# Single swaps in a minibinder against a bacterial oxidoreductase

The target was a bacterial PPOX class F420-dependent oxidoreductase of the TIGR03667 family, possibly a single domain of it.

Target sequence: MQLTETAEQRLQQELIVWLTTVTPTGRPQTSPVWFLWKGGEFLIYSLAETARVRNLRANPHVALNFDGDGVGGAVVTFEGVARIDDAAPPASAMPEYVEKYRDGMARNEWTPEVFSSRYSVPIRITPRRVRSW

Starting minibinder, 90 residues: GELTMGEVIELFFSQVTKEMADEVIAFLRKNFEKKNAKRLAKFFKRVAASDLGNEETREGHAEALKAYMIFLSPEEAEKLKEFLLSLARR

This is the structural model for those sequences.
């Protein structure tokens, strides 16, 4: 998969991505998540008891998008395949993730360790297609 | 006080009503910088219009607000915490 310069810049700059997962009966569900872009994939830490995690255990196909400009422009979307990576380090042991989200953790009054104990499910997403305009 | 911001958010959304969401909108417009006030007011308008009897819906709102906290200044985060807690403890 080739990324445009614009898509690469958004992946480095954005703090929030919208993640769409699909229920076992085919209903899409979209929610915002924190993410780290590294090594050609997304890394997300999620609460264990969520529709997102349940959906991904049944169906690994996902979509992601950043905010647009409010009039249908500034679009970057991805289609990809997710996996739960139980062998990944916790967020607190990922220096780049902690650096990216330290302020967000602080605003919620979490230490990285407390965040990691709650958001304990590592999800990796390999994008397969990107579209932008 | 003793509750973290995350716990205050969870408490607020466990019992949120349309009227409480409307009060937050008014508070945001008076007390937050323009960009954050506008974005959060839109969020709380969606909260007010949602099915607040549904627990999964309320939990989704709580998670969305926690994710948004990274965009607030420390001062805005503290103001929001205090106001949400005051509404939740009525």
């Amino acid at each position: 998969m080739q990324l445009t310069e614009t898509a690469e810049q958004r992946l480095q700059q954005e703090l929030i991505v919208w993640l769409t997962t699909v229920t076992p009966t085919g209903r899409p569900q979209t929610s915002p998540v924190w993410f780290l872009w590294k090594g050609g994939e997304f890394l997300i830490y999620s609460l264990a008891e969520t529709a997102r995690v349940r959906n991904l255990r049944a169906n690994p196909h996902v979509a992601l998008n950043f905010d647009g400009d409010g009039v249908g422009g500034a679009v970057v979307t991805f289609e990809g395949v997710a996996r739960i990576d139980d062998a990944a380090p916790p967020a607190s042991a990922m220096p780049e993730y902690v650096e990216k989200y330290r302020d967000g953790m602080a605003r919620n009054e979490w230490t990285p360790e407390v965040f990691s104990s709650r958001y304990s499910v590592p999800i990796r997403i390999t994008p397969r297609r990107v579209r932008s305009w | 006080g003793e509750l973290t911001m995350g716990e205050v958010i969870e408490l607020f959304f466990s019992q949120v009503t349309k009227e409480m969401a409307d009060e937050v909108i008014a508070f945001l417009r008076k007390n937050f910088e323009k960009k954050n006030a506008k974005r959060l007011a839109k969020f709380f308008k969606r909260v007010a219009a949602s099915d607040l009897g549904n627990e999964e819906t309320r939990e989704g709102h709580a998670e969305a607000l926690k994710a948004y906290m990274i965009f607030l200044s420390p001062e805005e985060a503290e103001k929001l915490k205090e106001f949400l807690l005051s509404l939740a403890r009525r």

The site on the target combined nonpolar residues (L15, I16, P32, W34, L47), several arginines (R52, R54, R118), and a stretch running from helix (Y101 to N108) into loop (E109, W110). All structures and binding outcomes described here were computed, not measured.

## 1. M5Y

The predicted effect of M5Y on affinity was strongly detrimental. In binder helix 1, M5 had rested against target N108 and E109, with a backbone hydrogen bond to E109. The tyrosine design had no reliable bound position, perhaps because a rigid ring could not follow the surface as flexible methionine did.

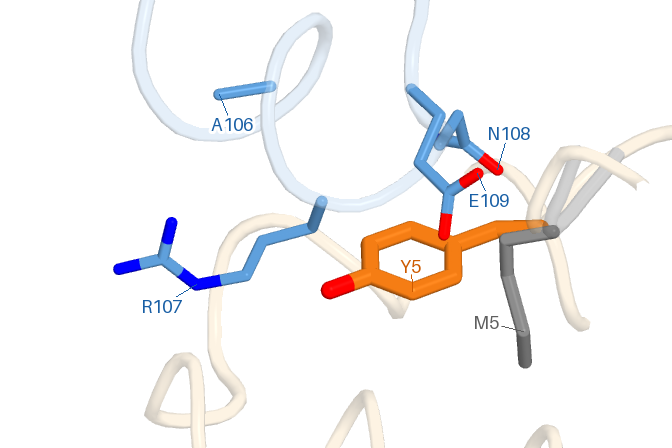
M5Y overlaid on the earlier pose near target A106, R107, N108 and E109, with the old side chain gray, the new one orange and target residues blue. Each close-up shows one of several predicted models, with close polar atoms joined by dashes; a bond that most other predictions lack is treated as absent in the text.

## 2. L72D

Against this target, L72D was modelled as highly unfavorable. Binder loop residue L72 had made a backbone hydrogen bond to target R107, and with aspartate no dependable complex emerged. Replacing a hydrophobic side chain with a charge may have unsettled the loop.

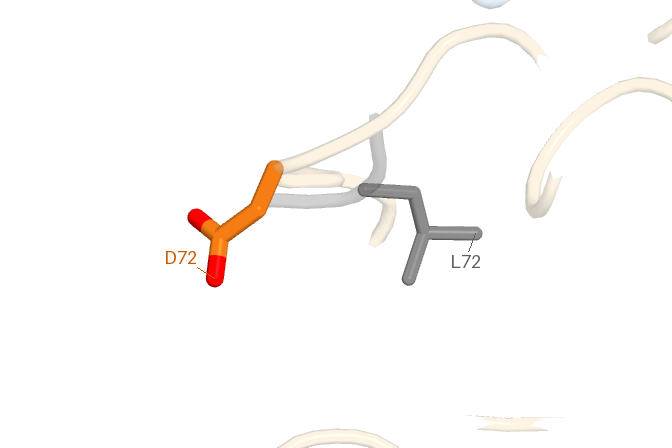
L72D overlaid on the earlier pose, with no target residue near enough to draw.

## 3. M5D

Where M5D was made, predicted affinity fell steeply. The binder again could not be placed with confidence. Aspartate probably offered too little packing surface and brought a negative charge toward target E109.

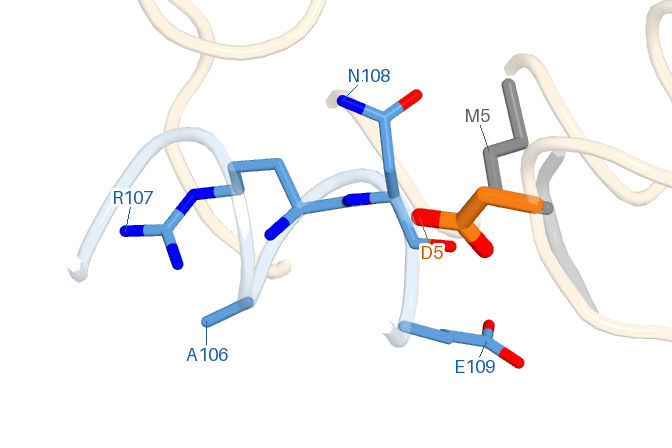
M5D overlaid on the earlier pose beside target A106, R107, N108 and E109.

## 4. E63D

Swapped into the best design so far, still the starting sequence, E63D severely impaired computed binding. E63, in binder helix 4, had lain against target L47 and hydrogen-bonded to target Y119. Aspartate kept the charge but gave no trustworthy pose, suggesting that glutamate's extra reach mattered.

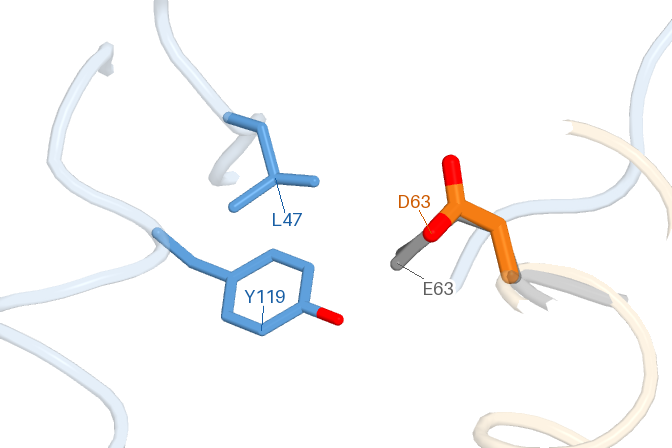
E63D overlaid on the earlier pose beside target L47 and Y119.

## 5. R39K

R39K had essentially no expected effect on affinity. R39, in binder helix 3, had only grazed target D67, and lysine made no lasting contact, as suited a peripheral position. Binder I70 picked up packing against target D103, but the swap was not kept.

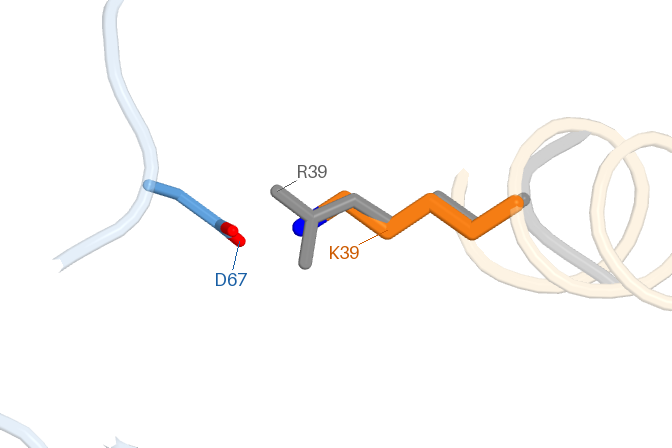
R39K and target D67.

## 6. F71E

F71E was predicted to be unfavorable for binding. The phenylalanine in binder helix 4 had covered target L15 and I16, whereas glutamate merely brushed L15. A carboxylate was probably a poor partner for this hydrophobic patch.

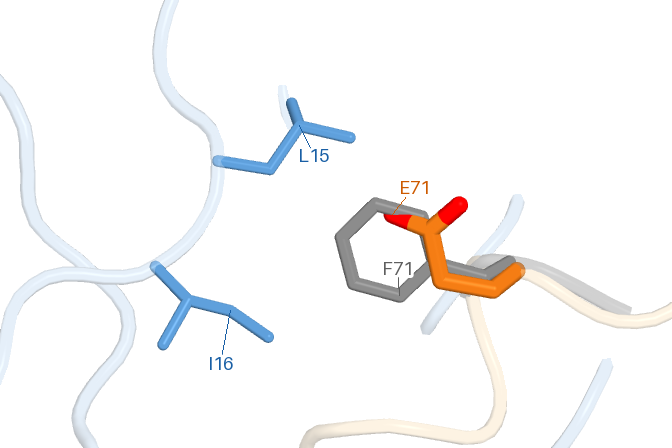
F71E beside target L15 and I16.

## 7. E10D

With E10D, modelled affinity climbed sharply, making this the best design so far. Neither acid held a steady target contact from this position in binder helix 1. Binder K66 gained packing against target N108, but the contacts did not explain so large an improvement.

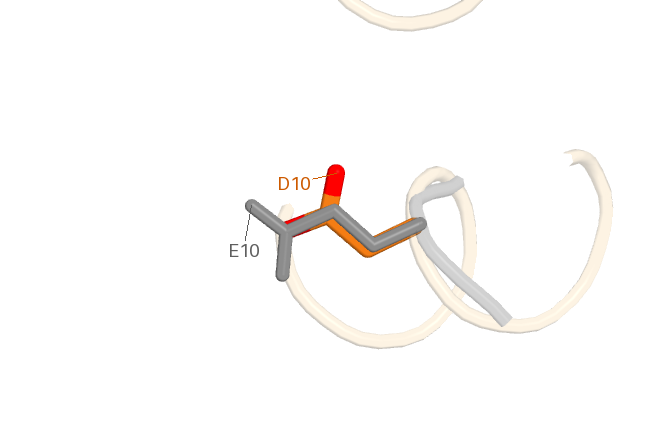
E10D, with no target residue close enough to show.

## 8. K66F

Introduced into the E10D design, K66F greatly weakened predicted binding. K66, in binder helix 4, had lain against target N108 and W110. Phenylalanine kept the W110 contact and a backbone hydrogen bond to N108, but lost the N108 packing.

Binder M5 also let go of target R107, and binder E63 of target Y119. New salt bridges, from binder D10 to target R118 and binder E63 to target R52, apparently did not compensate. The bulky ring may have shifted the interface.

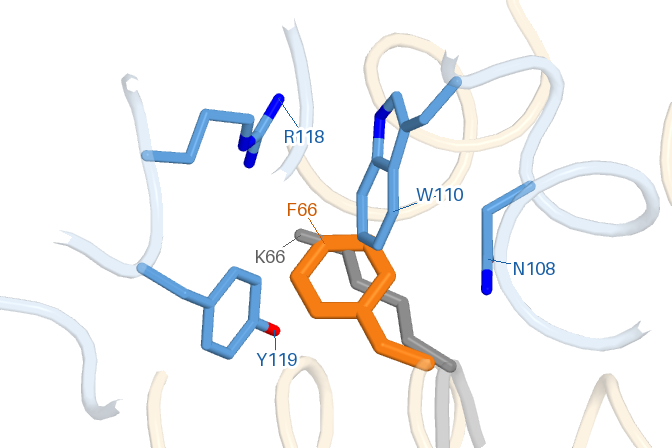
K66F among target N108, W110, R118 and Y119.

## 9. P74E

The computed effect of P74E on affinity was strongly detrimental. P74, in binder helix 5, had sat against target R107. Glutamate hardly touched that arginine and formed no salt bridge, suggesting that packing counted for more here than opposite charge.

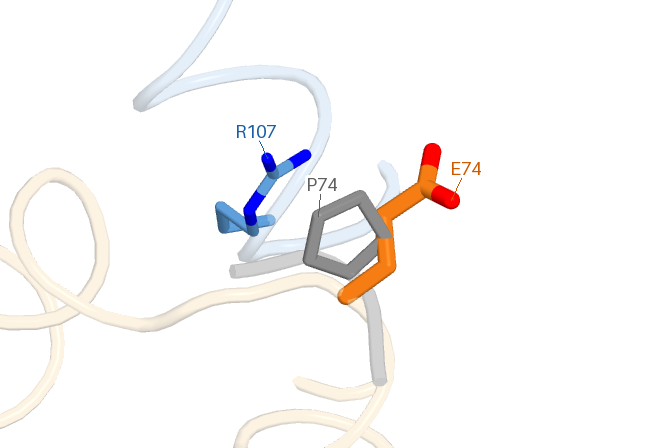
P74E beside target R107.

## 10. K66Q

K66Q came out as unfavorable in the prediction. Glutamine preserved lysine's contacts with target N108 and W110. As with K66F, binder D10 and E63 formed salt bridges with target R118 and R52, respectively, while E63 lost its hydrogen bond and packing with target Y119. The retained packing might explain why the setback was smaller than with phenylalanine.

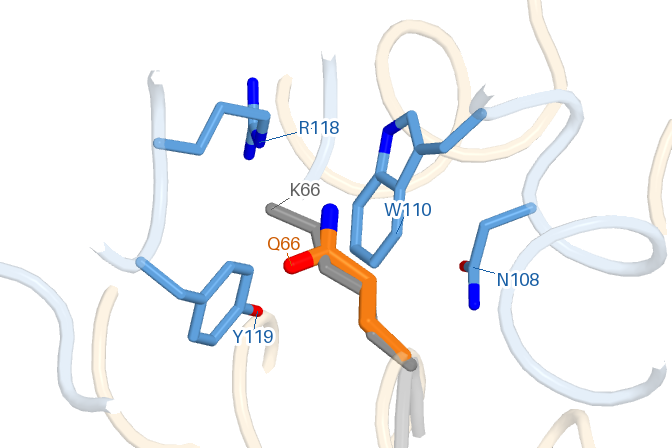
K66Q among target N108, W110, R118 and Y119.

## 11. P74W

Where P74W was made, predicted affinity rose substantially, and E10D/P74W became the best design so far. Tryptophan kept the packing against target R107 and extended it to target A106. A broad aromatic ring can lie along an arginine, plausibly supplying the surface that glutamate lacked.

Elsewhere, binder Y68 settled against target P32, and binder E63 traded its hydrogen bond to target Y119 for a salt bridge with target R52. Binder M5 lost its packing against target R107, and binder G6 its backbone hydrogen bond with target N108.

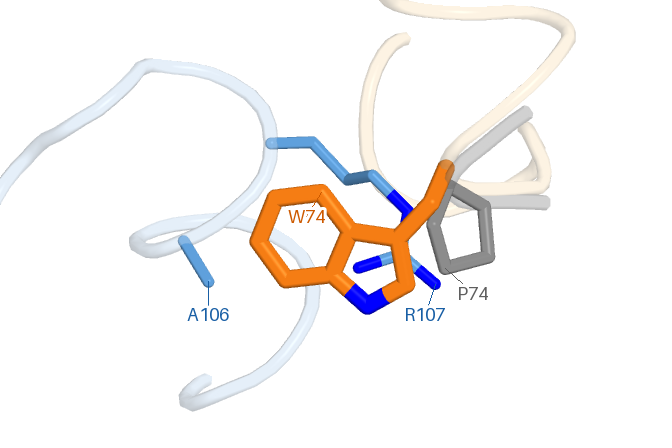
P74W beside target A106 and R107.

## 12. Y68E

Swapped into the best design so far, Y68E impaired modelled binding. The tyrosine in binder helix 4 had rested on target P32, while glutamate only skimmed target W18 and P32. Losing the ring against proline probably outweighed a new salt bridge between binder R39 and target D67.

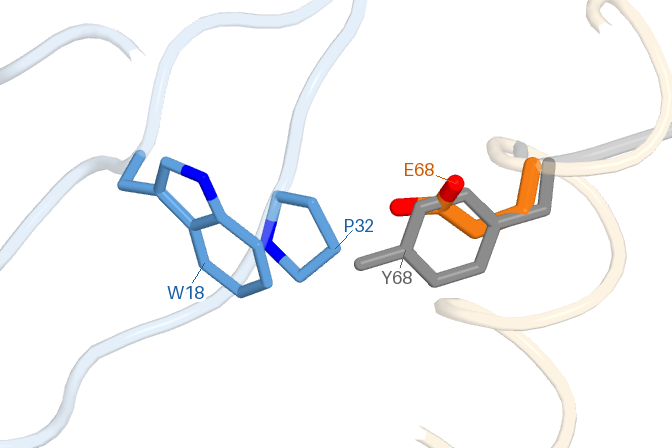
Y68E near target W18 and P32.

## 13. L72Y

The expected effect of L72Y on affinity was severely detrimental. The backbone hydrogen bond to target R107 survived, but binder M69 and I70 lost their packing against target R107 and Y101, respectively. Binder G6 regained its bond with target N108, and binder E63 switched from target R52 back to Y119. Since both aspartate and tyrosine fared badly, leucine may have been shaping the binder itself around the end of helix 4.

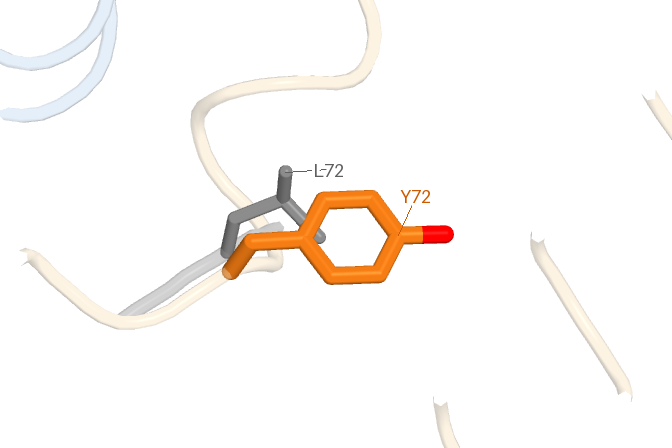
L72Y, with no target residue within drawing distance.

## 14. K66E

Against the target, K66E was computed to be about neutral, and it was not kept. Glutamate retained the contacts with target N108 and W110, adding a salt bridge to target R118 and a hydrogen bond to target Y119. Binder E63 also gained packing against Y119. The cost of stripping water from the carboxylate may have offset these additions.

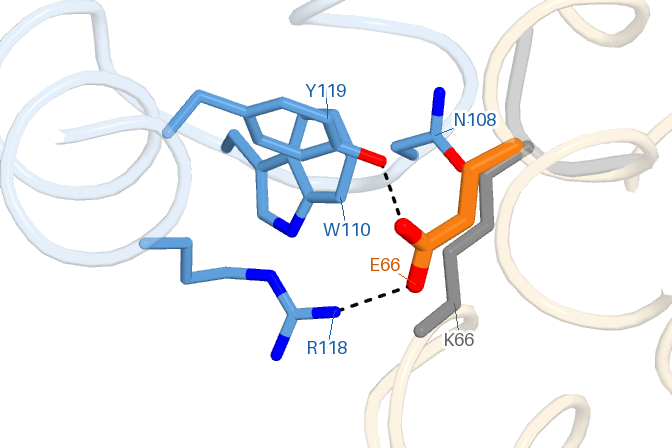
K66E among target N108, W110, R118 and Y119.

## 15. G6S

With G6S, predicted affinity climbed, and the swap joined E10D/P74W in the best design so far. G6, in binder helix 1, had been only lightly touching target N108. Serine restored the backbone-to-backbone hydrogen bond there and added both packing and a hydrogen bond with target W110. Binder M5 returned to target R107. The small polar side chain seemed to anchor this end of the helix without crowding it.

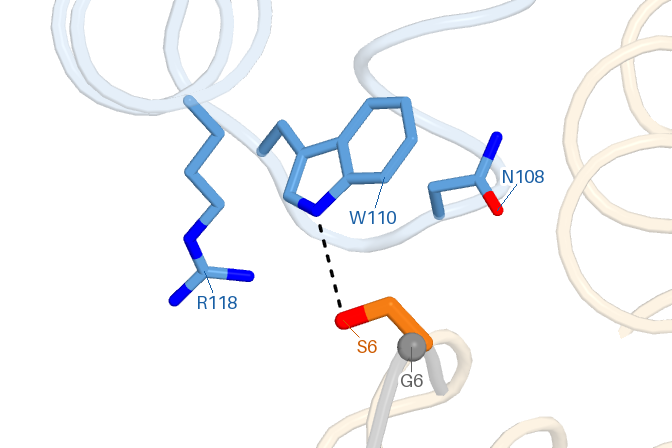
G6S near target N108, W110 and R118.

## 16. F71Y

Swapped into the best design so far, F71Y left predicted binding about the same and was not carried forward. Tyrosine covered target L15 and I16 as phenylalanine had, and binder Y68 gained contact with I16. Taken with F71E, this suggested that the ring mattered and the hydroxyl was merely tolerated.

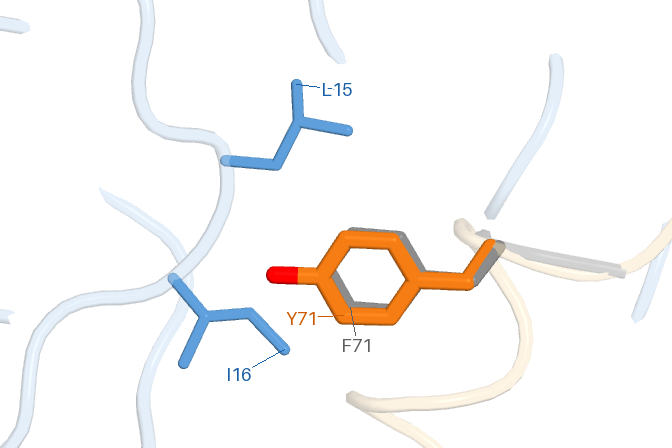
F71Y beside target L15 and I16.

## The best design and what the target favored

The best design overall was G6S/E10D/P74W, predicted to bind far better than the start, with a confidently modelled interface.

Final sequence: GELTMSEVIDLFFSQVTKEMADEVIAFLRKNFEKKNAKRLAKFFKRVAASDLGNEETREGHAEALKAYMIFLSWEEAEKLKEFLLSLARR

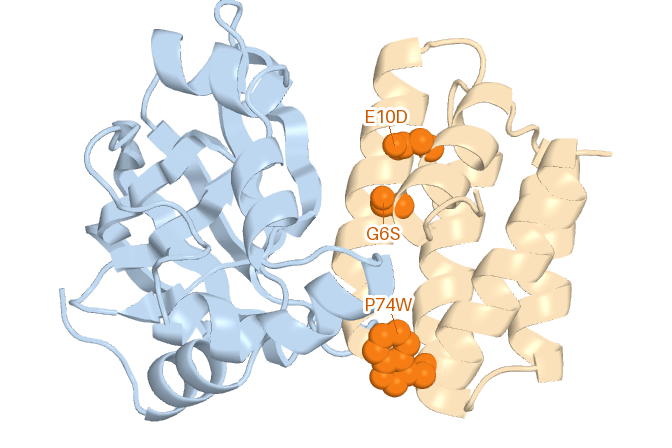
The whole final complex, with the target pale blue, the binder pale orange and the changed side chains S6, D10 and W74 as orange spheres.

The predictions favored a binder that gripped the target from A106 to W110. Binder M5, S6, K66 and L72 made backbone hydrogen bonds along that stretch, M69 and W74 supplied packing, and K81 paired with target E109. Binder I70 and F71 covered the surface around target L15.

On the binder, the preferred side chains were flexible methionine at 5, small polar serine at 6, long acidic glutamate at 63, leucine at 72, and aromatic rings at 68, 71 and 74. Aspartate was favored at 10 for reasons the contacts left unclear. Position 66 accepted lysine or glutamate, while glutamine and especially phenylalanine did worse in an earlier design.

The predictions argued against acids at binder positions 5, 68, 71, 72 and 74, tyrosine at 5 or 72, and a shorter acid at 63. Extra salt bridges were no guarantee of better predicted binding, particularly when packing was lost along the way.